# Side-chain recognition between a helical minibinder and the bacterial Veg protein

The starting design was a 93-residue helical minibinder that lay against the bacterial Veg protein through its first two helices.

Target sequence: MKNSLSEIRKKIEAHLGEKVRVRANKGRKKIEEKYGVLEETYPCLFTVKIVEAGHKVSYSYAELLTREVEVELCSTRQKIL

Starting binder sequence: SRERLKLVIALFAKMWMLALEDSPKIARKVIRLMRKYVNRLLNEDMSGKEFRRFVREMVKELNKVIKKVKNPEIAKQMRQAIKTFQKEVKKLQ

This is the structural model for those sequences.
Amino acid sequence: MKNSLSEIRKKIEAHLGEKVRVRANKGRKKIEEKYGVLEETYPCLFTVKIVEAGHKVSYSYAELLTREVEVELCSTRQKIL
Amino acid sequence: SRERLKLVIALFAKMWMLALEDSPKIARKVIRLMRKYVNRLLNEDMSGKEFRRFVREMVKELNKVIKKVKNPEIAKQMRQAIKTFQKEVKKLQ
């Protein structure tokens, strides 16, 4: 578990500043899709600055592991996890 | 501020690691609270009074989660993490 989170954090860090599409399962069958720029990493979460509104949203690395959140690079269309 | 954000995130990181030792259900509750309060702090410019209210509300919600923790040693460590966080918050004032 901890090693996997460290690996995910490193992958996100490698792409800081890049534009991403984030797909998040919000529960109740709501899927949200947002475009933003990978901004910063922290021990258990990373932040994205949303391009439309300019506000920031956080996502946990745990949500990437469970695939409740998916992050795709806009430039290559490759998923980070 | 950035220092406020760092303290809140550090608290949630500790809470989440402890929650994982208890159950997936508790860990999901901690993640949900982390998103709620971190997102507010990322996007709101709070006065000192507003931040004190923010911390009070956040701690109340964390305590509700701790009451559902089955392992009393985990619950004790979670309460200690909150106490340590509150001491660090006071140093910022």

Binder residues Ile9, Ala13, Met34 and Val38 covered a patch formed by target Tyr42, Cys44 and Leu45, while binder Trp16 touched target Leu5 and Ala62. Along helix 2, Asn39, Leu42 and Asn43 followed the target strand containing Lys56 and Ser58, and Ile31 rested on target Glu63. Binder Arg2 and Arg35 formed salt bridges with target Glu40 and Glu63, respectively.

All structures and binding outcomes here were computed, with no experimental measurement behind them. Each step mutated the incumbent, the best design up to that point, and was judged against it. Mutations always refer to the binder.

## Step 1: Asn39→Asp

Asn39→Asp improved predicted binding over the starting design. The aspartate kept the asparagine's hydrogen bonding to target Ser58, backbone included, and added packing against target Val57. Binder Arg35 also gained a hydrogen bond to the Ser58 backbone and packed on target Glu63. A carboxylate is a strong hydrogen-bond acceptor, and it may also have helped orient the arginine one helical turn away. This variant became the incumbent.

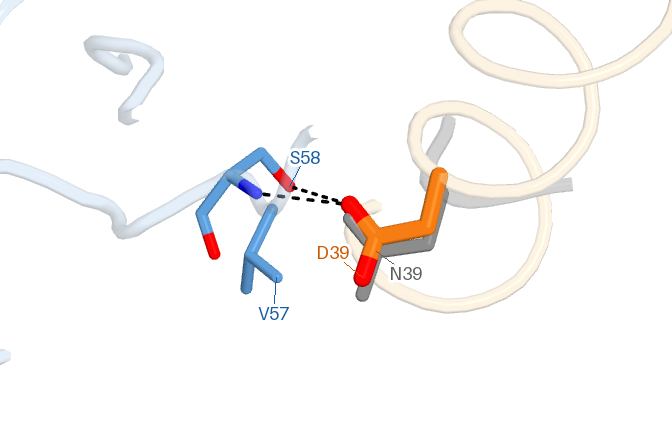
Asn39→Asp beside target Val57 and Ser58, with the old side chain gray, the new one orange and target residues blue. Each close-up shows one of several predicted models, with close polar atoms joined by dashes; the discussion ignores those that don't recur across predictions.

## Step 2: Asp39→Ser

Asp39→Ser greatly weakened modelled binding. Serine still hydrogen-bonded to target Ser58 but no longer reached Val57, and binder Arg35 gave up the contacts it had just gained. New packing by binder Val38 and Asn43 did not compensate. Hydrogen bonding alone was apparently insufficient here, and Asp39 stayed.

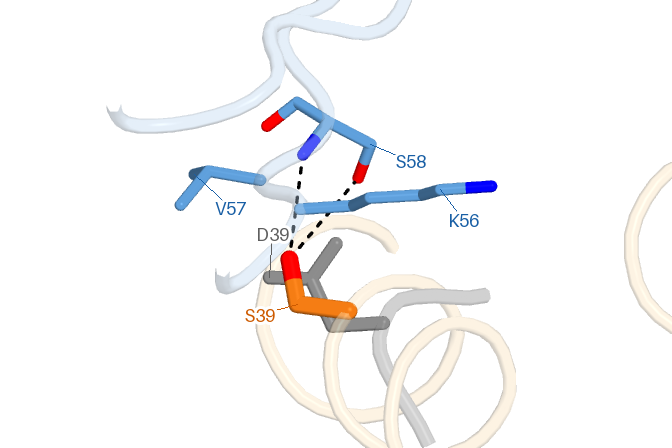
Asp39→Ser with target Lys56, Val57 and Ser58.

## Step 3: Ile31→Phe

What Ile31→Phe did to predicted binding was reduce it sharply. The ring added target Ser60 to the isoleucine's contact with Glu63. However, binder Arg35 lost its packing on target Tyr59 and Glu63, and binder Ala13 left target Cys44. The extra bulk probably disturbed the seating of its neighbors, and the mutation was dropped.

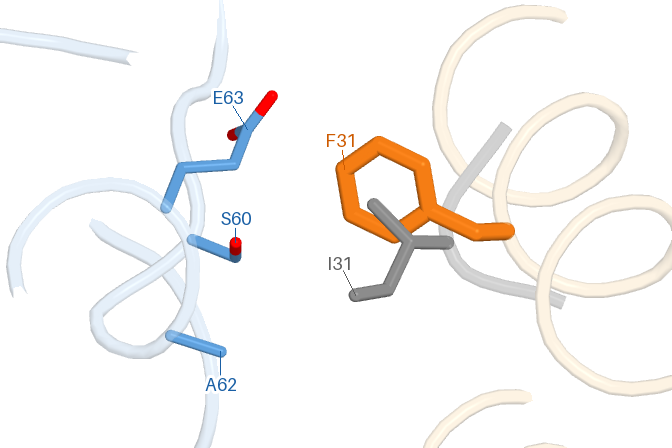
Ile31→Phe near target Ser60, Ala62 and Glu63.

## Step 4: Leu42→Phe

With Leu42→Phe in the binder, computed binding went far down. Leucine had packed against target Thr47 and Lys56, both of which offer nonpolar carbon despite their polar groups. The variant could not be placed reliably on the target, so its contacts are unknown, though a rigid ring may have been too large. Leu42 was retained.

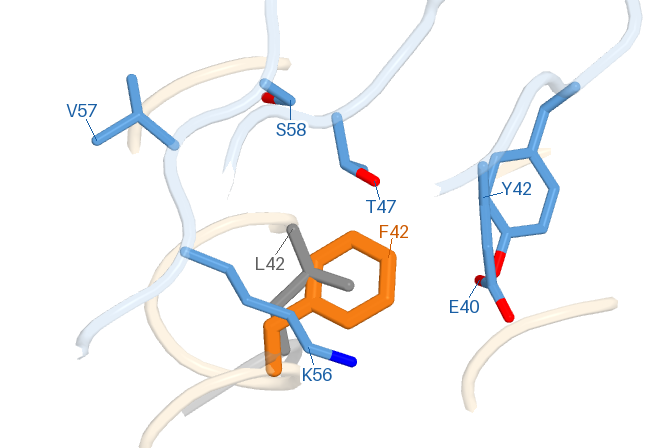
Leu42→Phe among target residues including Thr47, Lys56 and Ser58.

## Step 5: Ala13→Gly + Ile31→Ala

Following Ala13→Gly + Ile31→Ala, predicted binding was reduced. Gly13 only grazed target Cys44, and Ala31 fell short of Glu63. Binder Met34 also lost Cys44, and Arg35 its packing on target Tyr59 and Glu63. Both mutations removed nonpolar surface, and glycine can destabilize a helix, but their effects could not be separated. Neither was kept.

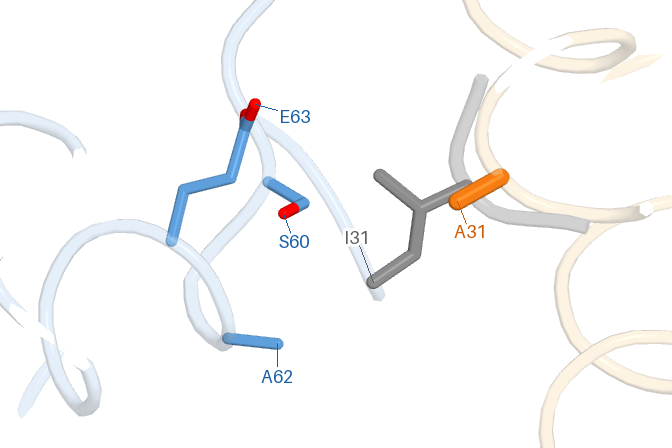
Ile31→Ala near target Ser60, Ala62 and Glu63.

## Step 6: Leu42→Ser

Leu42→Ser appeared to compromise modelled binding severely. No dependable bound arrangement emerged once the leucine against target Thr47 and Lys56 was gone. Since a small polar residue fared as poorly as a large aromatic one, the site probably required both nonpolar character and a close fit. The incumbent stood.

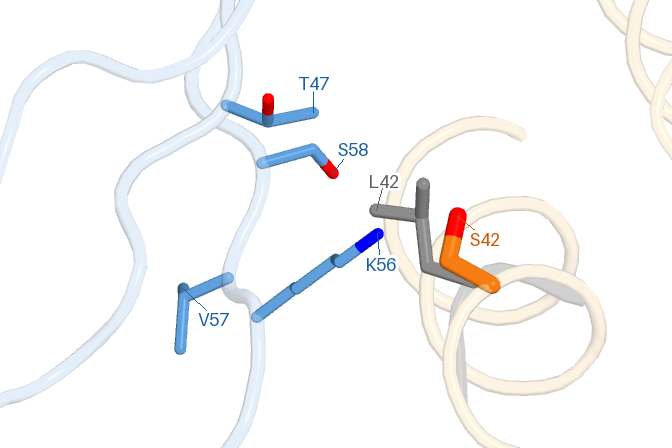
Leu42→Ser facing target Thr47, Lys56, Val57 and Ser58.

## Step 7: Arg2→His

Arg2→His brought essentially no change in predicted binding. The salt bridge to target Glu40 disappeared, and the shorter, largely neutral histidine merely brushed Glu40 and Tyr42. An ion pair at the end of a helix, competing with water, may have contributed little. The incumbent kept Arg2.

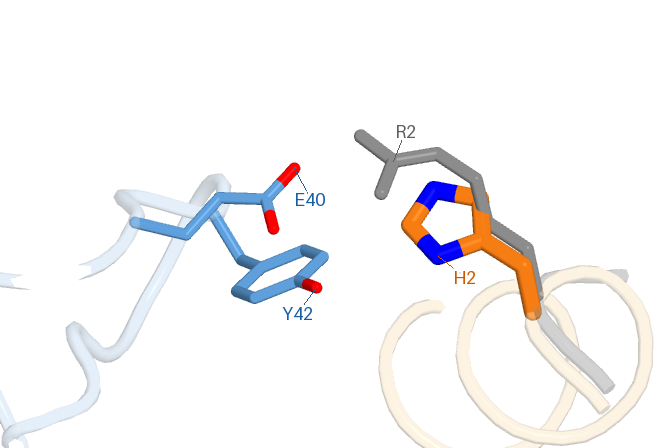
Arg2→His beside target Glu40 and Tyr42.

## Step 8: Ile31→Met

Ile31→Met weakened computed binding substantially. Methionine packed on target Ser60 instead of Glu63, and binder Arg35 lost its hydrogen bond to the target Ser58 backbone. As with phenylalanine, a longer side chain reached Ser60 while the arginine lost contacts, suggesting that compact isoleucine suited the space better. Ile31 remained.

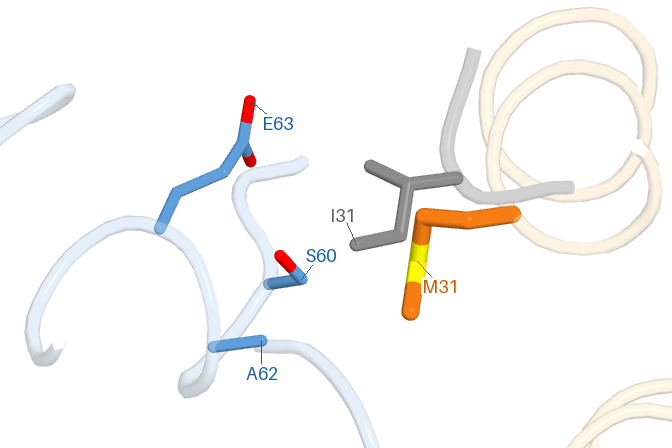
Ile31→Met with target Ser60, Ala62 and Glu63.

## Step 9: Leu11→Phe

The predicted effect of Leu11→Phe was to improve binding. Neither side chain, on helix 1, made lasting contact with the target, so the interface did not explain the gain. Better packing within the binder was one possibility. The variant, carrying Asp39 and Phe11, became the incumbent.

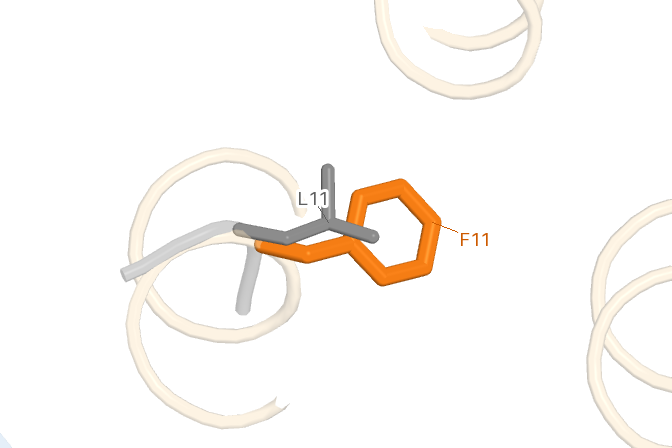
Leu11→Phe, with no target residue close enough to be drawn.

## Step 10: Asp39→Pro

When Asp39→Pro was made, modelled binding went down. Proline preserved the packing on target Val57 but could not hydrogen-bond to Ser58, and binder Arg35 switched from the backbone of target Ser58 to that of Asn25. Proline also tends to strain a helix. The loss was milder than serine's had been, hinting that the Val57 contact mattered. Aspartate, which engaged both target residues, was retained.

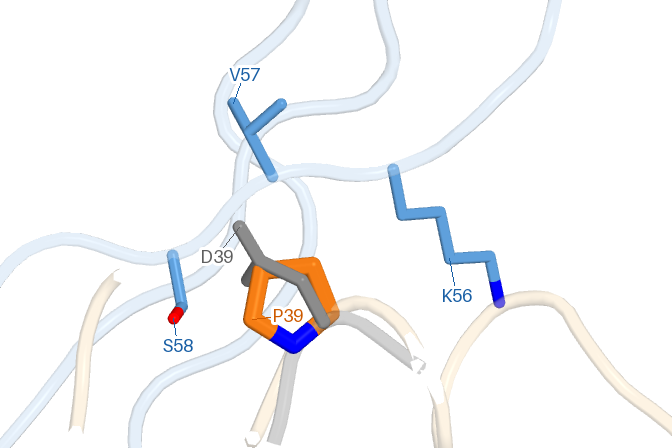
Asp39→Pro against target Lys56, Val57 and Ser58.

## Step 11: Trp16→Leu + Met17→Glu

Following Trp16→Leu + Met17→Glu, predicted binding was enhanced. Trp16 had packed on target Leu5, whereas Leu16 only skimmed target Cys44. Position 17 had no stable target contact before or after, and a salt bridge between binder Arg28 and target Glu68 was lost. These contacts did not account for the gain, nor could either mutation be credited alone. Both entered the incumbent.

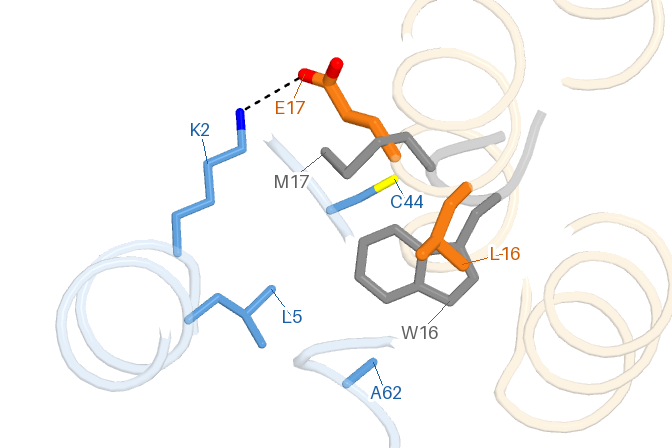
Trp16→Leu + Met17→Glu with target Lys2, Leu5, Cys44 and Ala62.

## Step 12: Arg2→Trp + Arg35→Leu

Arg2→Trp + Arg35→Leu appeared to undermine computed binding badly. Trp2 lost hold of target Glu40. Leu35 packed on target Ser58 and Tyr59 and removed a like-charge approach to target Lys26, but forfeited the Glu63 salt bridge and the Ser58 backbone hydrogen bond. Binder Ala13, Asp39 and Asn43 also lost packing. The tolerance of His2 pointed toward position 35, although tryptophan could have carried its own cost. The pair was discarded.

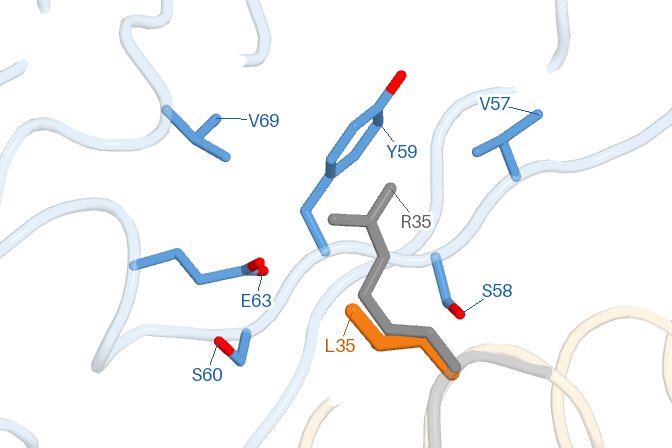
Arg35→Leu among target residues including Ser58, Tyr59 and Glu63.

## Step 13: Leu7→Val

Leu7→Val left predicted binding about level with the incumbent. Neither residue at this helix 1 position engaged the target steadily, and the binder seemed to tolerate the smaller side chain. The mutation was not carried forward.

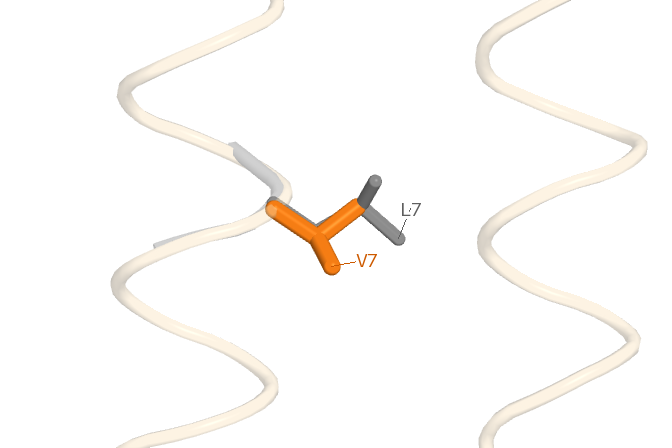
Leu7→Val, with no target residue near enough to appear.

## Step 14: Arg35→Asp + Leu42→His

Arg35→Asp + Leu42→His greatly weakened predicted binding. The complex became too uncertain for contacts to be read. Aspartate put a negative charge where arginine had paired with target Glu63, and histidine put a polar ring where leucine had met target Thr47 and Lys56. Either could have been responsible, and neither was adopted.

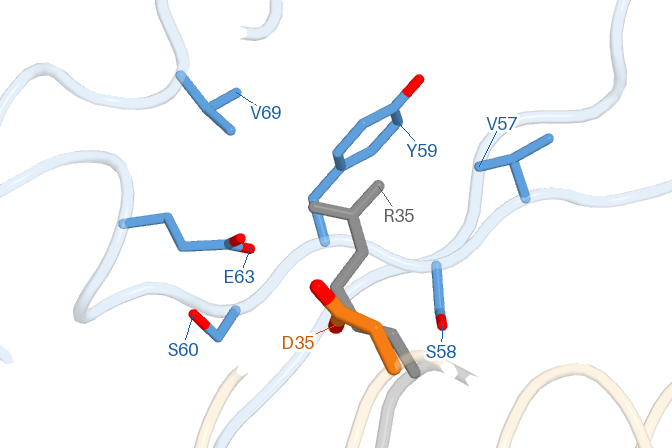
Arg35→Asp near target residues including Ser58, Tyr59 and Glu63.

## Step 15: Met58→Ile + Lys87→Arg

What Met58→Ile + Lys87→Arg did to modelled binding was essentially nothing. These conservative mutations lay in helices 3 and 4, without persistent target contacts. Binder Asn43 lost its packing on target Lys56 at no evident net cost. The incumbent was unchanged.

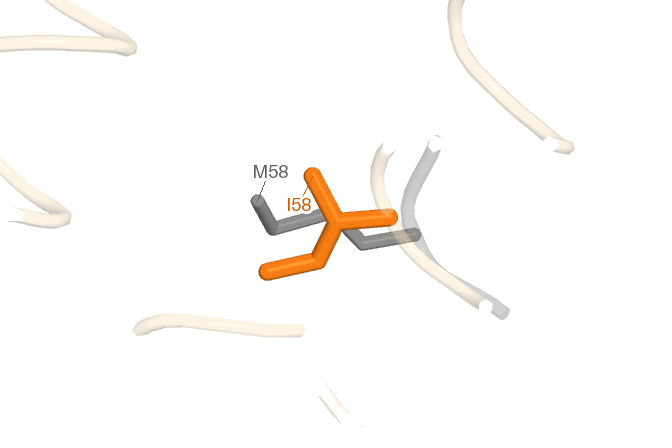
Met58→Ile, with no target residue within drawing range.

## Step 16: Val38→Tyr

With Val38→Tyr in place, computed binding fell steeply. Valine had packed on target Leu45 in the middle of the interface, and the variant yielded no trustworthy placement. The much larger tyrosine plausibly kept helix 2 from seating. Val38 stayed.

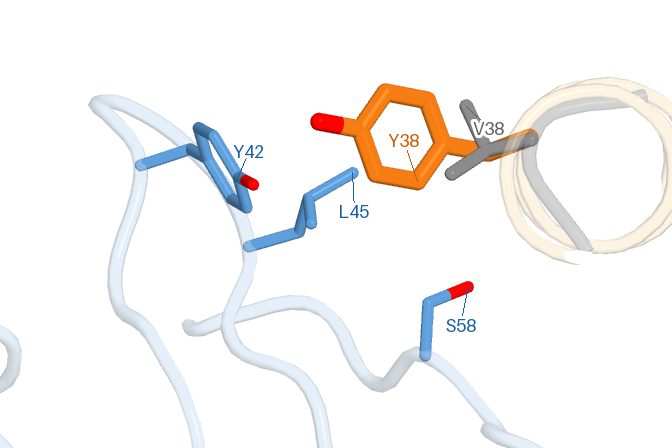
Val38→Tyr beside target Tyr42, Leu45 and Ser58.

## Step 17: Arg2→Ala + Leu42→Val

Following Arg2→Ala + Leu42→Val, predicted binding was reduced. Ala2 could not reach target Glu40, and Val42 kept target Lys56 but lost Thr47. Binder Ile9 and Ala13 also slipped off target Leu45 and Cys44, respectively. Unlike the other replacements at position 42, valine allowed a defined complex, suggesting a partial aliphatic fit. Its share of the loss was not isolated, and the pair was rejected.

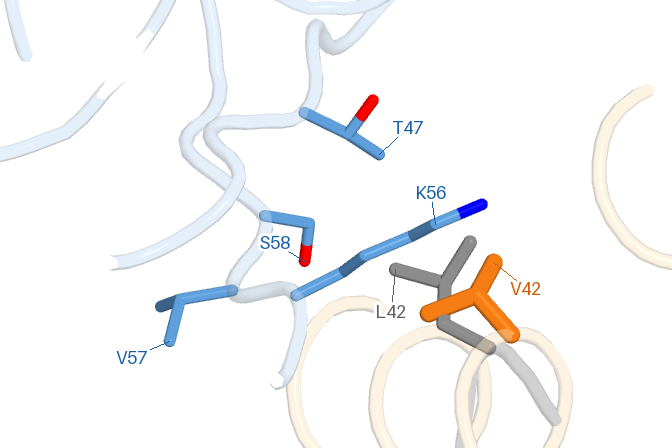
Leu42→Val facing target Thr47, Lys56, Val57 and Ser58.

## The resulting design

The best design overall came from step 11 and carried Leu11→Phe + Trp16→Leu + Met17→Glu + Asn39→Asp. Its predicted binding was far better than the starting design's, and its interface was modelled with confidence.

Final binder sequence: SRERLKLVIAFFAKMLELALEDSPKIARKVIRLMRKYVDRLLNEDMSGKEFRRFVREMVKELNKVIKKVKNPEIAKQMRQAIKTFQKEVKKLQ

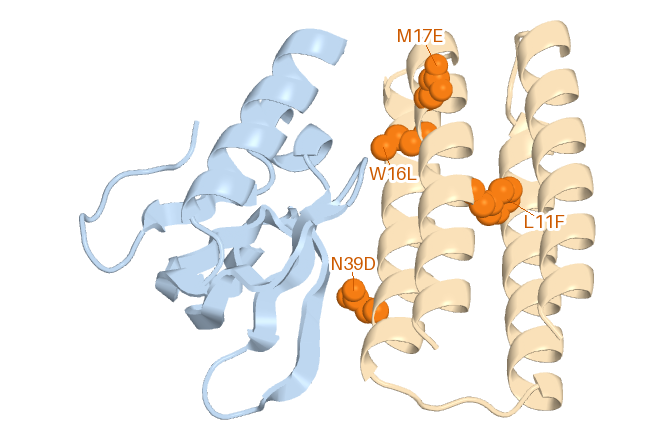
The final complex, with the target pale blue, the binder pale orange and side chains that differ from the start as orange spheres.

## What the Veg surface asks of a binder

The predictions favored closely fitting aliphatic side chains, mostly on helix 2: Ile31 against target Glu63, Val38 against Leu45, and Leu42 against Thr47 and Lys56. Binder Leu5, Ile9, Ala13 and Met34 completed the cover over target Tyr42, Cys44 and Leu45, though none was varied alone.

The favored polar contacts centered on target Ser58. Binder Asp39 hydrogen-bonded to it while packing on Val57, and Arg35 linked its backbone to Glu63, although arginine's importance was inferred only from paired mutations. Binder Asn43, never varied, held the target Lys56 backbone. The salt bridge to target Glu40 seemed dispensable. Phe11 and the Leu16 and Glu17 pair were favored for reasons the contacts left unexplained.

The models argued against aromatic bulk at binder positions 31, 38 and 42, methionine at 31, serine or proline at 39, a polar residue at 42, and probably any loss of Arg35.